A phenylalanine at the start of a helix marked the binding site on the target, a radical SAM protein or possibly one domain of it. The starting design was a helical minibinder of 90 residues.

Target sequence: MSWNFIIDDRLGIPLPHFEKEWEEYTEEERSIILLHWEEIRGTIPDHVKRLERIIIAKQNQLNIEDNFKYSCQLNSEIADLAGTINELHLWFRVNQDVTASAAHH

Starting binder sequence: NRLLEQAESLLERPDDLTEEDFELLLSFVESEERLEEALEEEEEEEEEEEEPEDSPRYRLRRNFRETREGIRKLARELRELRAEQRRARQ

Predicted complex (target, then binder):
């Protein structure tokens, strides 16, 4: 197949990858691709909730952590998770044109 | 913010800072700047959506807003301290 969905380990969702330009797919192929994407997009809210629970756990640990080095490490992990959630929100809003552009790589 | 208070306490005695302490403080500031960027994008989205006040995302955003000025002050103090260290070596 000239397109595929490959799991992004950091985001935890499959992302689309295309071997040709979006315009080169048939209308039937584009419909199938978009249907697959809508199924994946629908799982994004659950992934966000999972990451939010991890943030809460790290915040709780940070509240009682006395070691400054570990506190900075926990804080950095929280910042990374917030960035991952932001990326998931961006993908949640992706329409067909943006999906084709992002997946060209 | 307990971590911000710890960072501010270290800067009360700048002559006692180790190189490791200084690197940790810079890393902390950098992490907070990344968090600010992520949360600012969420704020733009939130204007169009209702979000429960008890959500982790809402609380994280509110906590950052309450500590924002402290983080910016910390970043300025670290920049000034580095500049002083460079001048002392000339």
């Amino acid at each position: 197949m000239s397109w595929n969905f490959i799991i992004d380990d950091r985001l935890g969702i499959p992302l689309p990858h295309f071997e040709k330009e979006w315009e080169e797919y048939t209308e039937e192929e584009r419909s199938i691709i978009l249907l697959h994407w809508e199924e994946i997009r629908g799982t994004i809210p659950d992934h966000v909730k999972r990451l939010e629970r991890i943030i809460i756990a790290k915040q709780n640990q940070l509240n009682i952590e006395d070691n400054f080095k570990y506190s900075c490490q926990l804080n950095s992990e929280i910042a990374d998770l917030a960035g991952t959630i932001n990326e998931l929100h961006l993908w949640f809003r992706v329409n067909q044109d943006v999906t084709a552009s992002a997946a060209h790589h | 913010n307990r971590l911000l208070e710890q960072a501010e306490s270290l800067l009360e005695r700048p002559d006692d800072l180790t190189e490791e302490d200084f690197e940790l403080l810079l890393s902390f500031v950098e992490s907070e700047e990344r968090l600010e960027e992520a949360l600012e994008e969420e704020e733009e989205e939130e204007e169009e959506e209702e979000e429960p006040e008890d959500s982790p995302r809402y609380r994280l955003r509110r906590n950052f807003r309450e500590t924002r000025e402290g983080i910016r002050k910390l970043a300025r103090e670290l920049r000034e301290l580095r500049a002083e260290q460079r001048r002392a070596r000339q």

All structures and effects described here were computed by structure prediction, and binding was never measured.

The phenylalanine, target Phe68, was surrounded by Leu3, Gln6, Ala7 and Leu10 of binder helix 1 and by Leu24 and Leu25 of helix 2. Helix 2 continued along the target as far as Arg93, while helix 3 met target Glu52, Ile56 and His89. Each step changed the current lead, initially the starting design, and was compared with it. Changes were carried forward only when predicted binding improved.

## Step 1: positions 45 and 56

With p.Glu45Gln + p.Pro56Ile, predicted binding was essentially unchanged. Removing the charge at binder position 45, in helix 2, ended a salt bridge to target Arg93. In helix 3, the new isoleucine still lay against target Glu52 but exchanged target Ile56 for Ile55. The salt bridge may have been dispensable, or its loss may have been offset.

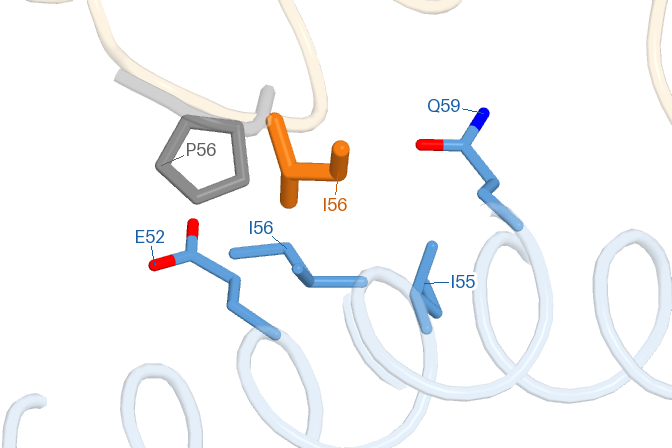
The p.Pro56Ile change is shown with the old side chain in gray, the new one in orange, and target Glu52, Ile55, Ile56 and Gln59 in blue. Here and below, any dashes link polar atoms that lie close in one sampled model; the discussion ignores those that don't recur across predictions.

## Step 2: positions 7 and 28

The pair p.Ala7Phe + p.Phe28Asn was predicted to be very harmful. Binder Ala7 had touched target Phe68, and Phe28 had rested on target Asn75. Neither replacement could be placed reliably, so crowding at position 7 and lost packing at position 28 remained conjectures.

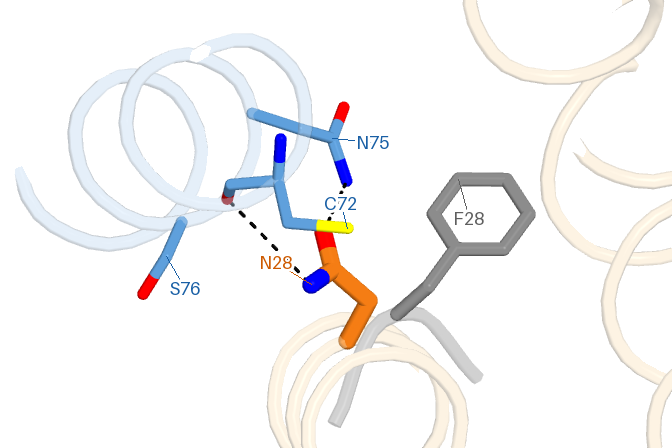
The p.Phe28Asn change is shown with target Cys72, Asn75 and Ser76.

## Step 3: positions 3 and 45

Following p.Leu3Ile + p.Glu45Gln, predicted affinity rose, and this design became the current lead. Binder Ile3 retained the leucine's contacts with target Phe68, Ser71, Cys72 and Asn75 and also reached Leu62. Gln45 met target Arg93 through a hydrogen bond and packing instead of a salt bridge. Binder Gln6 gained hydrogen bonds to target Ser71 and the Glu65 backbone, and Arg34 gained one to Ser76, although Arg2 lost one to the Asn63 backbone. Since p.Glu45Gln had brought no gain in step 1, a better seating of helix 1 by Ile3 seemed the likelier cause.

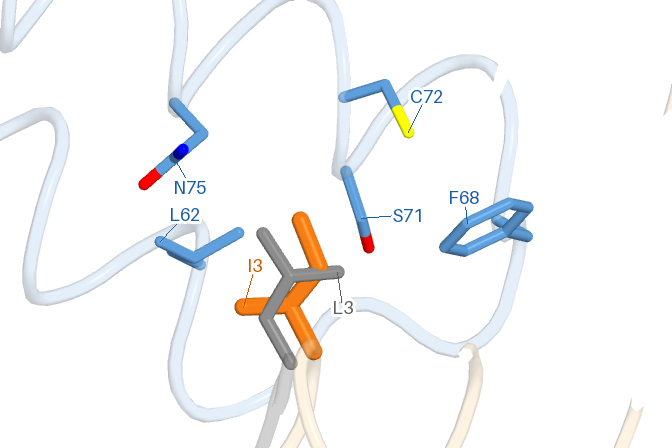
The p.Leu3Ile change appears among target Leu62, Phe68, Ser71, Cys72 and Asn75.

## Step 4: positions 27 and 57

The changes p.Ser27Met + p.Arg57Leu were predicted to be harmless but offered no gain. Unlike the serine, Met27 in helix 2 made steady contact with target Cys72 and Gln73. In helix 3, residue 57 moved from target His89 to Ala82 and Ile85. Added nonpolar contact was apparently not enough here.

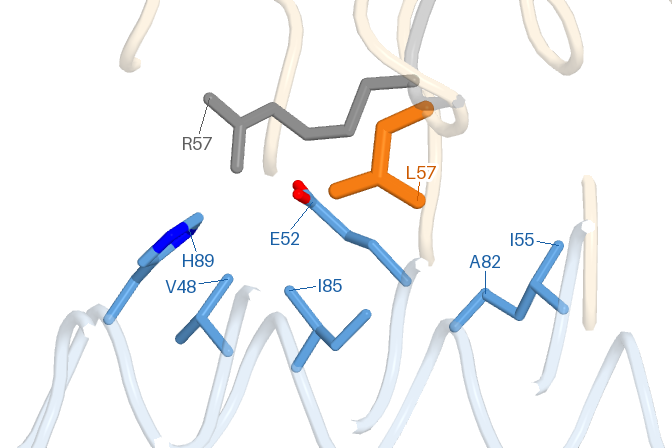
The p.Arg57Leu change is drawn with target residues including Ala82, Ile85 and His89.

## Step 5: positions 28 and 32

Introducing p.Phe28Tyr + p.Glu32Gln left predicted binding about the same. Both helix 2 positions kept their roles at target Asn75, the ring packing against it and residue 32 forming a hydrogen bond. A neutral amide needs no charged partner, which may explain why glutamine served as well as glutamate.

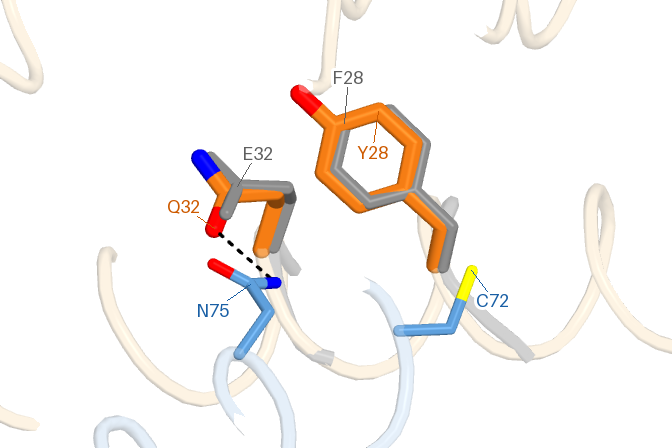
The changes p.Phe28Tyr + p.Glu32Gln are shown beside target Cys72 and Asn75.

## Step 6: positions 57 and 59

After p.Arg57Leu + p.Arg59Lys, predicted affinity held steady. Binder Arg57 had leaned on target His89, whereas Leu57 only grazed Glu52, Ile85 and His89, and binder Glu42 now packed against the histidine. Lys59 lost the arginine's faint contacts with target Ile56 and Gln59. Neither helix 3 arginine appeared essential.

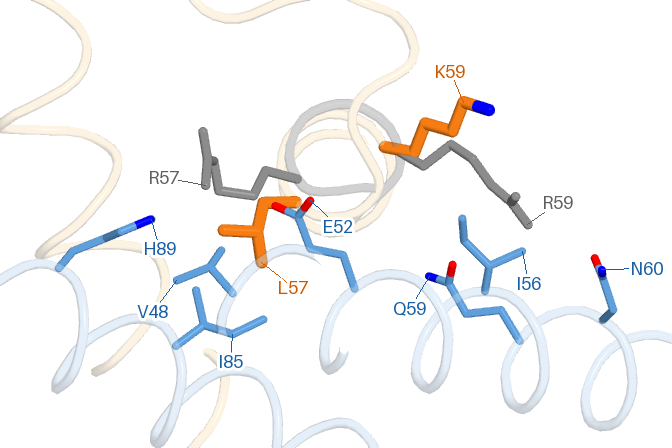
The changes p.Arg57Leu + p.Arg59Lys appear with target residues including Glu52, Ile56, Gln59, Ile85 and His89.

## Step 7: positions 31 and 46

With p.Ser31Phe + p.Glu46Tyr, predicted binding was greatly reduced. Phe31 in helix 2 kept the serine's contact with target Ser76 and added Ala79, but binder Arg34 lost its hydrogen bond to Ser76. Residue 46 stayed peripheral, brushing target His89 and Arg93 before and only Arg93 afterwards. The bulky ring at position 31 may have disturbed a close polar fit, although the two changes were not separated.

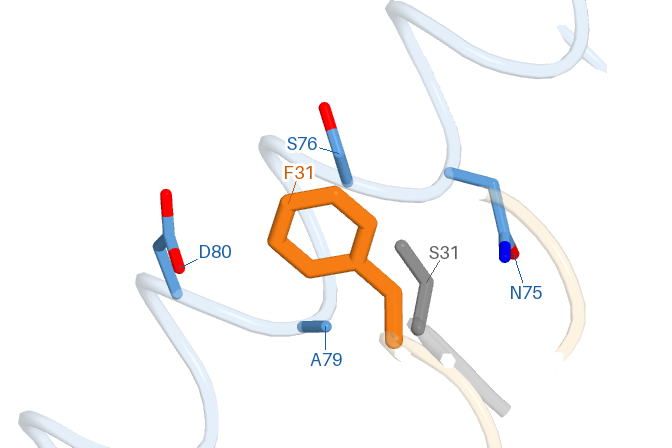
The p.Ser31Phe change is shown with target Asn75, Ser76, Ala79 and Asp80.

## Step 8: positions 6 and 25

For p.Gln6Thr + p.Leu25Tyr, predicted affinity fell sharply. Both binder positions still touched target Phe68, but Leu10 no longer did. The shorter Thr6 also lacked the glutamine's hydrogen bonds to target Ser71 and the Glu65 backbone. Either change could have loosened the fit around Phe68, and new hydrogen bonds from binder Arg2 and Ser31 evidently did not compensate.

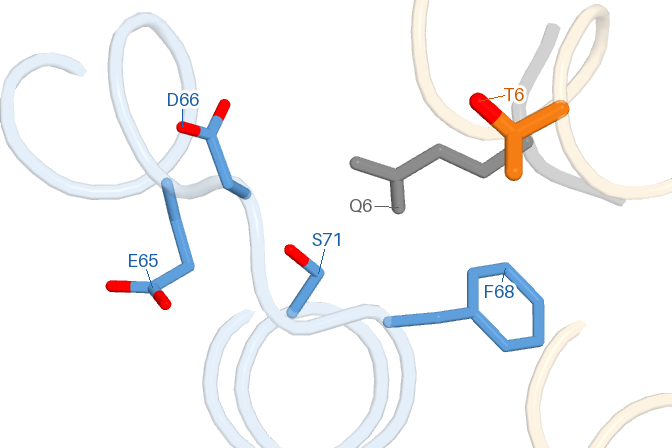
The p.Gln6Thr change is drawn beside target Glu65, Asp66, Phe68 and Ser71.

## Step 9: positions 24 and 60

The combination p.Leu24Asp + p.Leu60Glu was predicted to be harmless, without benefit. Binder Asp24 gave up target Cys72, stayed against Phe68 and Lys69, and formed a salt bridge with the lysine. In helix 3, Glu60 lost the leucine's contacts with target Ile55 and Ile78. The new charge pair, with contacts gained elsewhere on helix 2, may have balanced the lost packing.

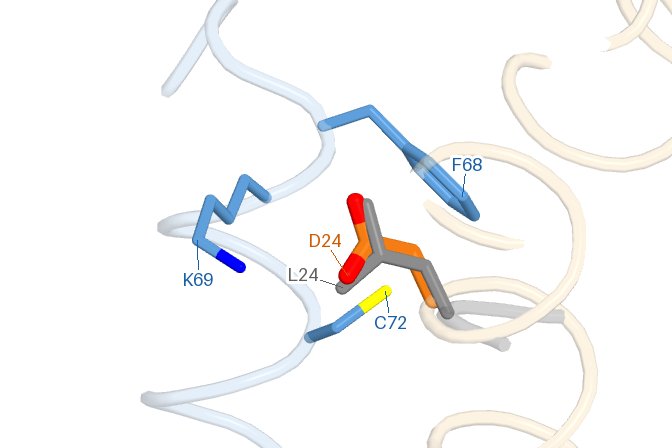
The p.Leu24Asp change appears with target Phe68, Lys69 and Cys72.

## Step 10: positions 25 and 59

Introducing p.Leu25Tyr + p.Arg59Lys reduced predicted binding severely. Tyr25 remained on target Phe68, and Lys59 again made no lasting contact. Binder Leu10 lost target Phe68, Ile3 lost Asn75, and Glu20 lost its salt bridge to Lys69. Lys59 had been tolerated in step 6, and both Tyr25 designs lost the Leu10 contact, suggesting that tyrosine was too large for this cluster.

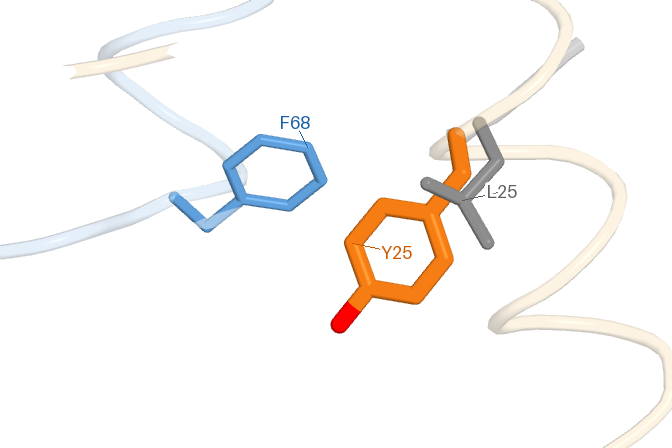
The p.Leu25Tyr change is shown next to target Phe68.

## Step 11: positions 28 and 32

With p.Phe28Leu + p.Glu32Gln, predicted affinity scarcely moved. Binder residue 28 switched from target Asn75 to Phe68, and Ile3 also left Asn75. Gln32 preserved the hydrogen bond to that asparagine, and binder Ser31 added another. Position 28 therefore seemed not to require an aromatic ring.

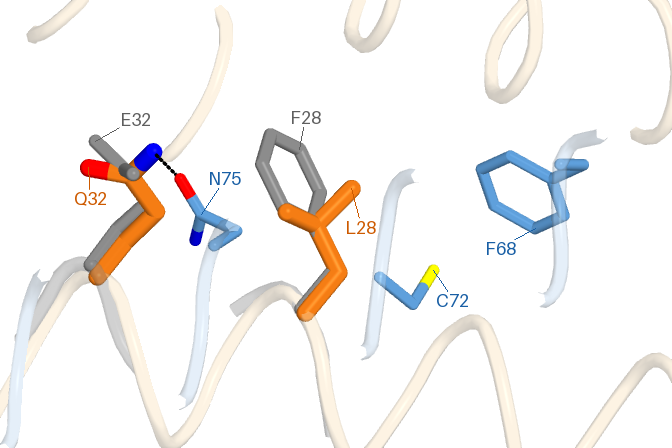
The changes p.Phe28Leu + p.Glu32Gln are drawn with target Phe68, Cys72 and Asn75.

## Step 12: positions 42 and 57

The pair p.Glu42Ile + p.Arg57Leu was predicted to be helpful, and both changes entered the current lead. Glu42 in helix 2 had only skimmed target Ile85, Asn86 and His89, whereas Ile42 settled against Ile85 and Asn86. Binder residue 57 moved from target His89 to Ile85, giving that hydrophobic side chain two nonpolar partners. Leu57 had brought no gain in steps 4 and 6, which pointed to Ile42 or to the two acting together.

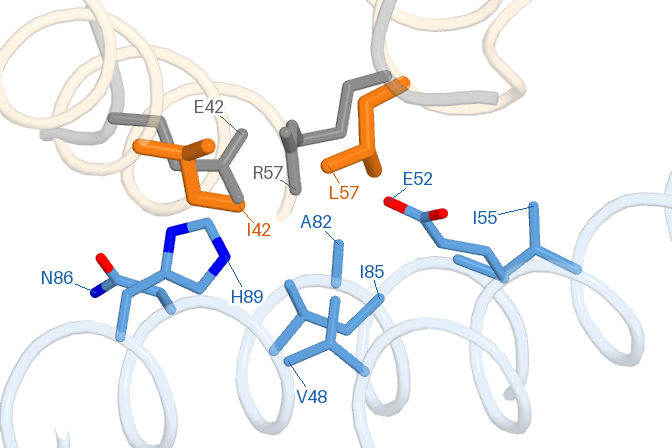
The changes p.Glu42Ile + p.Arg57Leu appear with target residues including Ala82, Ile85, Asn86 and His89.

## Step 13: positions 7 and 28

After p.Ala7Arg + p.Phe28Trp, predicted affinity fell steeply. Binder Arg7 made only glancing contact with target Phe68, where alanine had fitted closely, while Trp28 stayed on target Asn75. Despite some new contacts elsewhere, binder Ile3 lost target Cys72 and Asn75, and Glu20 lost its salt bridge to Lys69. A large residue at position 7 was again a plausible cause, but here, as in step 2, position 28 had changed too.

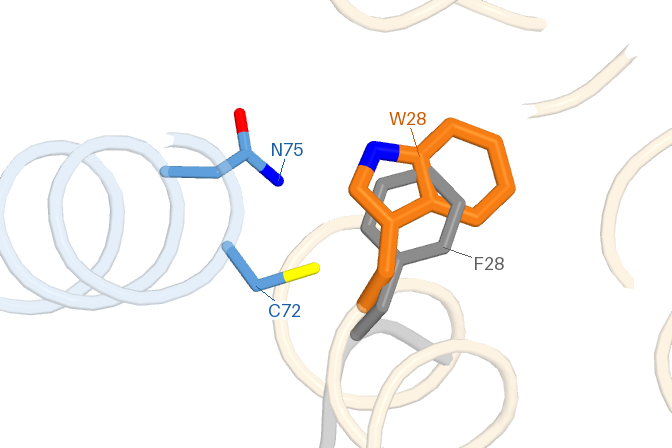
The p.Phe28Trp change is shown beside target Cys72 and Asn75.

## Step 14: positions 32 and 45

For p.Glu32Gln + p.Gln45Phe, predicted binding was effectively unchanged. Gln32 kept the hydrogen bond to target Asn75. In the current lead, binder Gln45 hydrogen-bonded to target Asn86 and touched Leu90, whereas Phe45 lay across His89, Leu90 and Arg93. Its broader packing may have been offset by the lost hydrogen bond, reduced helix 3 contact and the approach of binder Glu46 to the like-charged target Glu52.

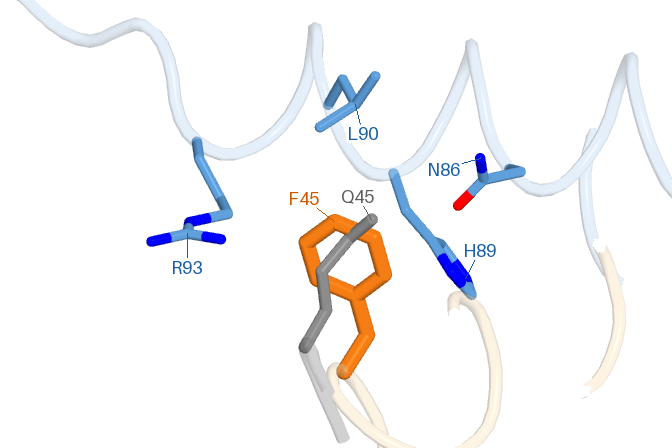
The p.Gln45Phe change is drawn with target Asn86, His89, Leu90 and Arg93.

## Step 15: positions 28 and 48

With p.Phe28Tyr + p.Glu48Gly, predicted binding improved, and both changes were carried forward. Binder Tyr28 rested on target Asn75 as phenylalanine had, while Gly48 in helix 2 gave up a salt bridge to target Arg93 and made no stable contact. These contacts did not explain the gain. Tyr28 had given no advantage in step 5, so the glycine or the altered background may have mattered.

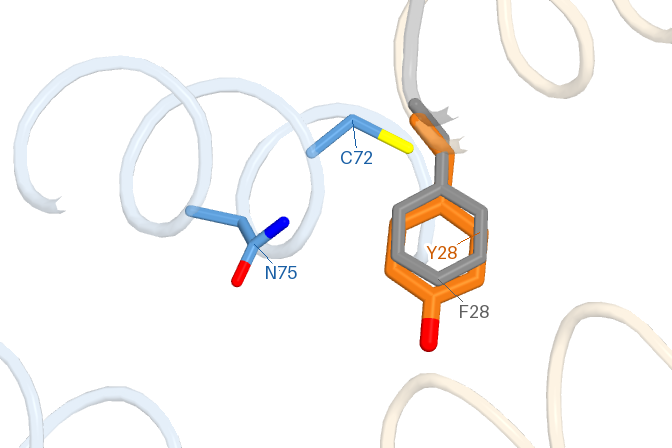
The p.Phe28Tyr change appears beside target Cys72 and Asn75.

## Step 16: positions 3 and 60

The changes p.Ile3Phe + p.Leu60Arg were predicted to be strongly harmful. Binder Phe3 touched the same target residues as isoleucine, but Tyr28 lost its contact with target Asn75. Arg60 replaced packing against target Ile55, Gln59 and Ile78 with hydrogen bonds to Gln59 and Asn75. Losing Leu60 had been tolerated in step 9, so crowding near Asn75 by either new side chain seemed more likely than lost leucine packing alone.

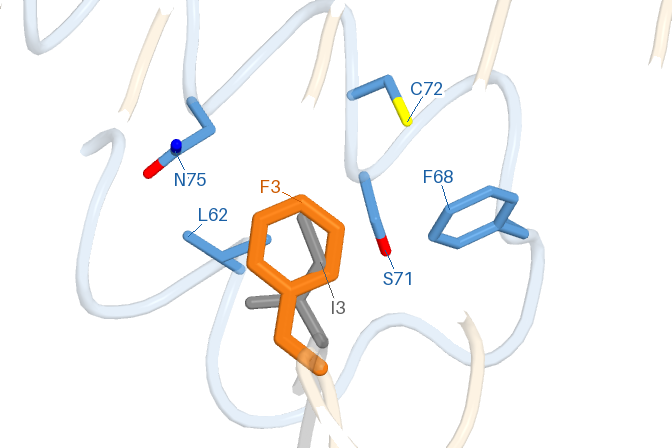
The p.Ile3Phe change is shown among target Leu62, Phe68, Ser71, Cys72 and Asn75.

## Final design and preferences of the target

The best design came from step 15 and carried p.Leu3Ile + p.Phe28Tyr + p.Glu42Ile + p.Glu45Gln + p.Glu48Gly + p.Arg57Leu. Its predicted binding was greatly improved over the start, and its interface was modelled with confidence.

Final binder sequence: NRILEQAESLLERPDDLTEEDFELLLSYVESEERLEEALEEIEEQEEGEEEPEDSPLYRLRRNFRETREGIRKLARELRELRAEQRRARQ

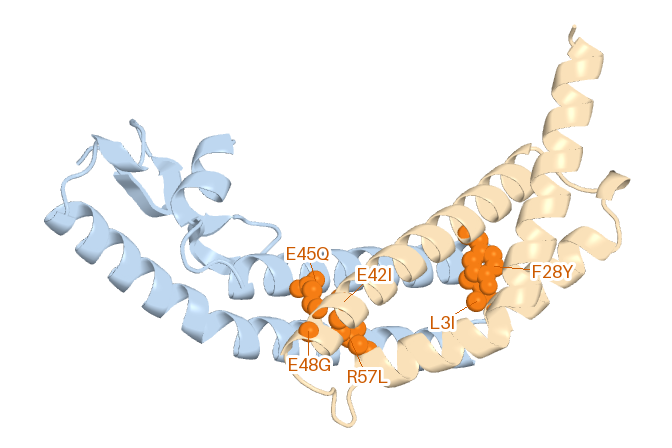
The whole final complex is shown with the target in pale blue, the binder in pale orange and the side chains that differ from the start as orange spheres.

Above all, the predictions favored a snug enclosure of target Phe68, built from binder Ile3, a small Ala7 and leucines 10, 24 and 25. Its rim was polar: Gln6 hydrogen-bonded to target Glu65 and Ser71, while Arg2 and Glu20 paired with target Asp66 and Lys69, respectively. Position 24, beside that lysine, also accepted aspartate.

Around target Asn75, Ser76 and Asp80, the favored binder had tyrosine, phenylalanine or leucine at position 28, a small serine at 31, glutamate or glutamine at 32, and arginine at 34. Farther along, it covered target Ile85 with nonpolar Ile42 and Leu57 and hydrogen-bonded to Asn86 through Glu41 and Gln45. Salt bridges to target Arg93 appeared unnecessary.

The predictions mainly disfavored added bulk where the fit was already close. The evidence was clearest for tyrosine at binder position 25. Larger residues at 3, 7 and 31, threonine at 6, asparagine or tryptophan at 28, tyrosine at 46 and arginine at 60 also accompanied large predicted losses, although each shared its outcome with a second change.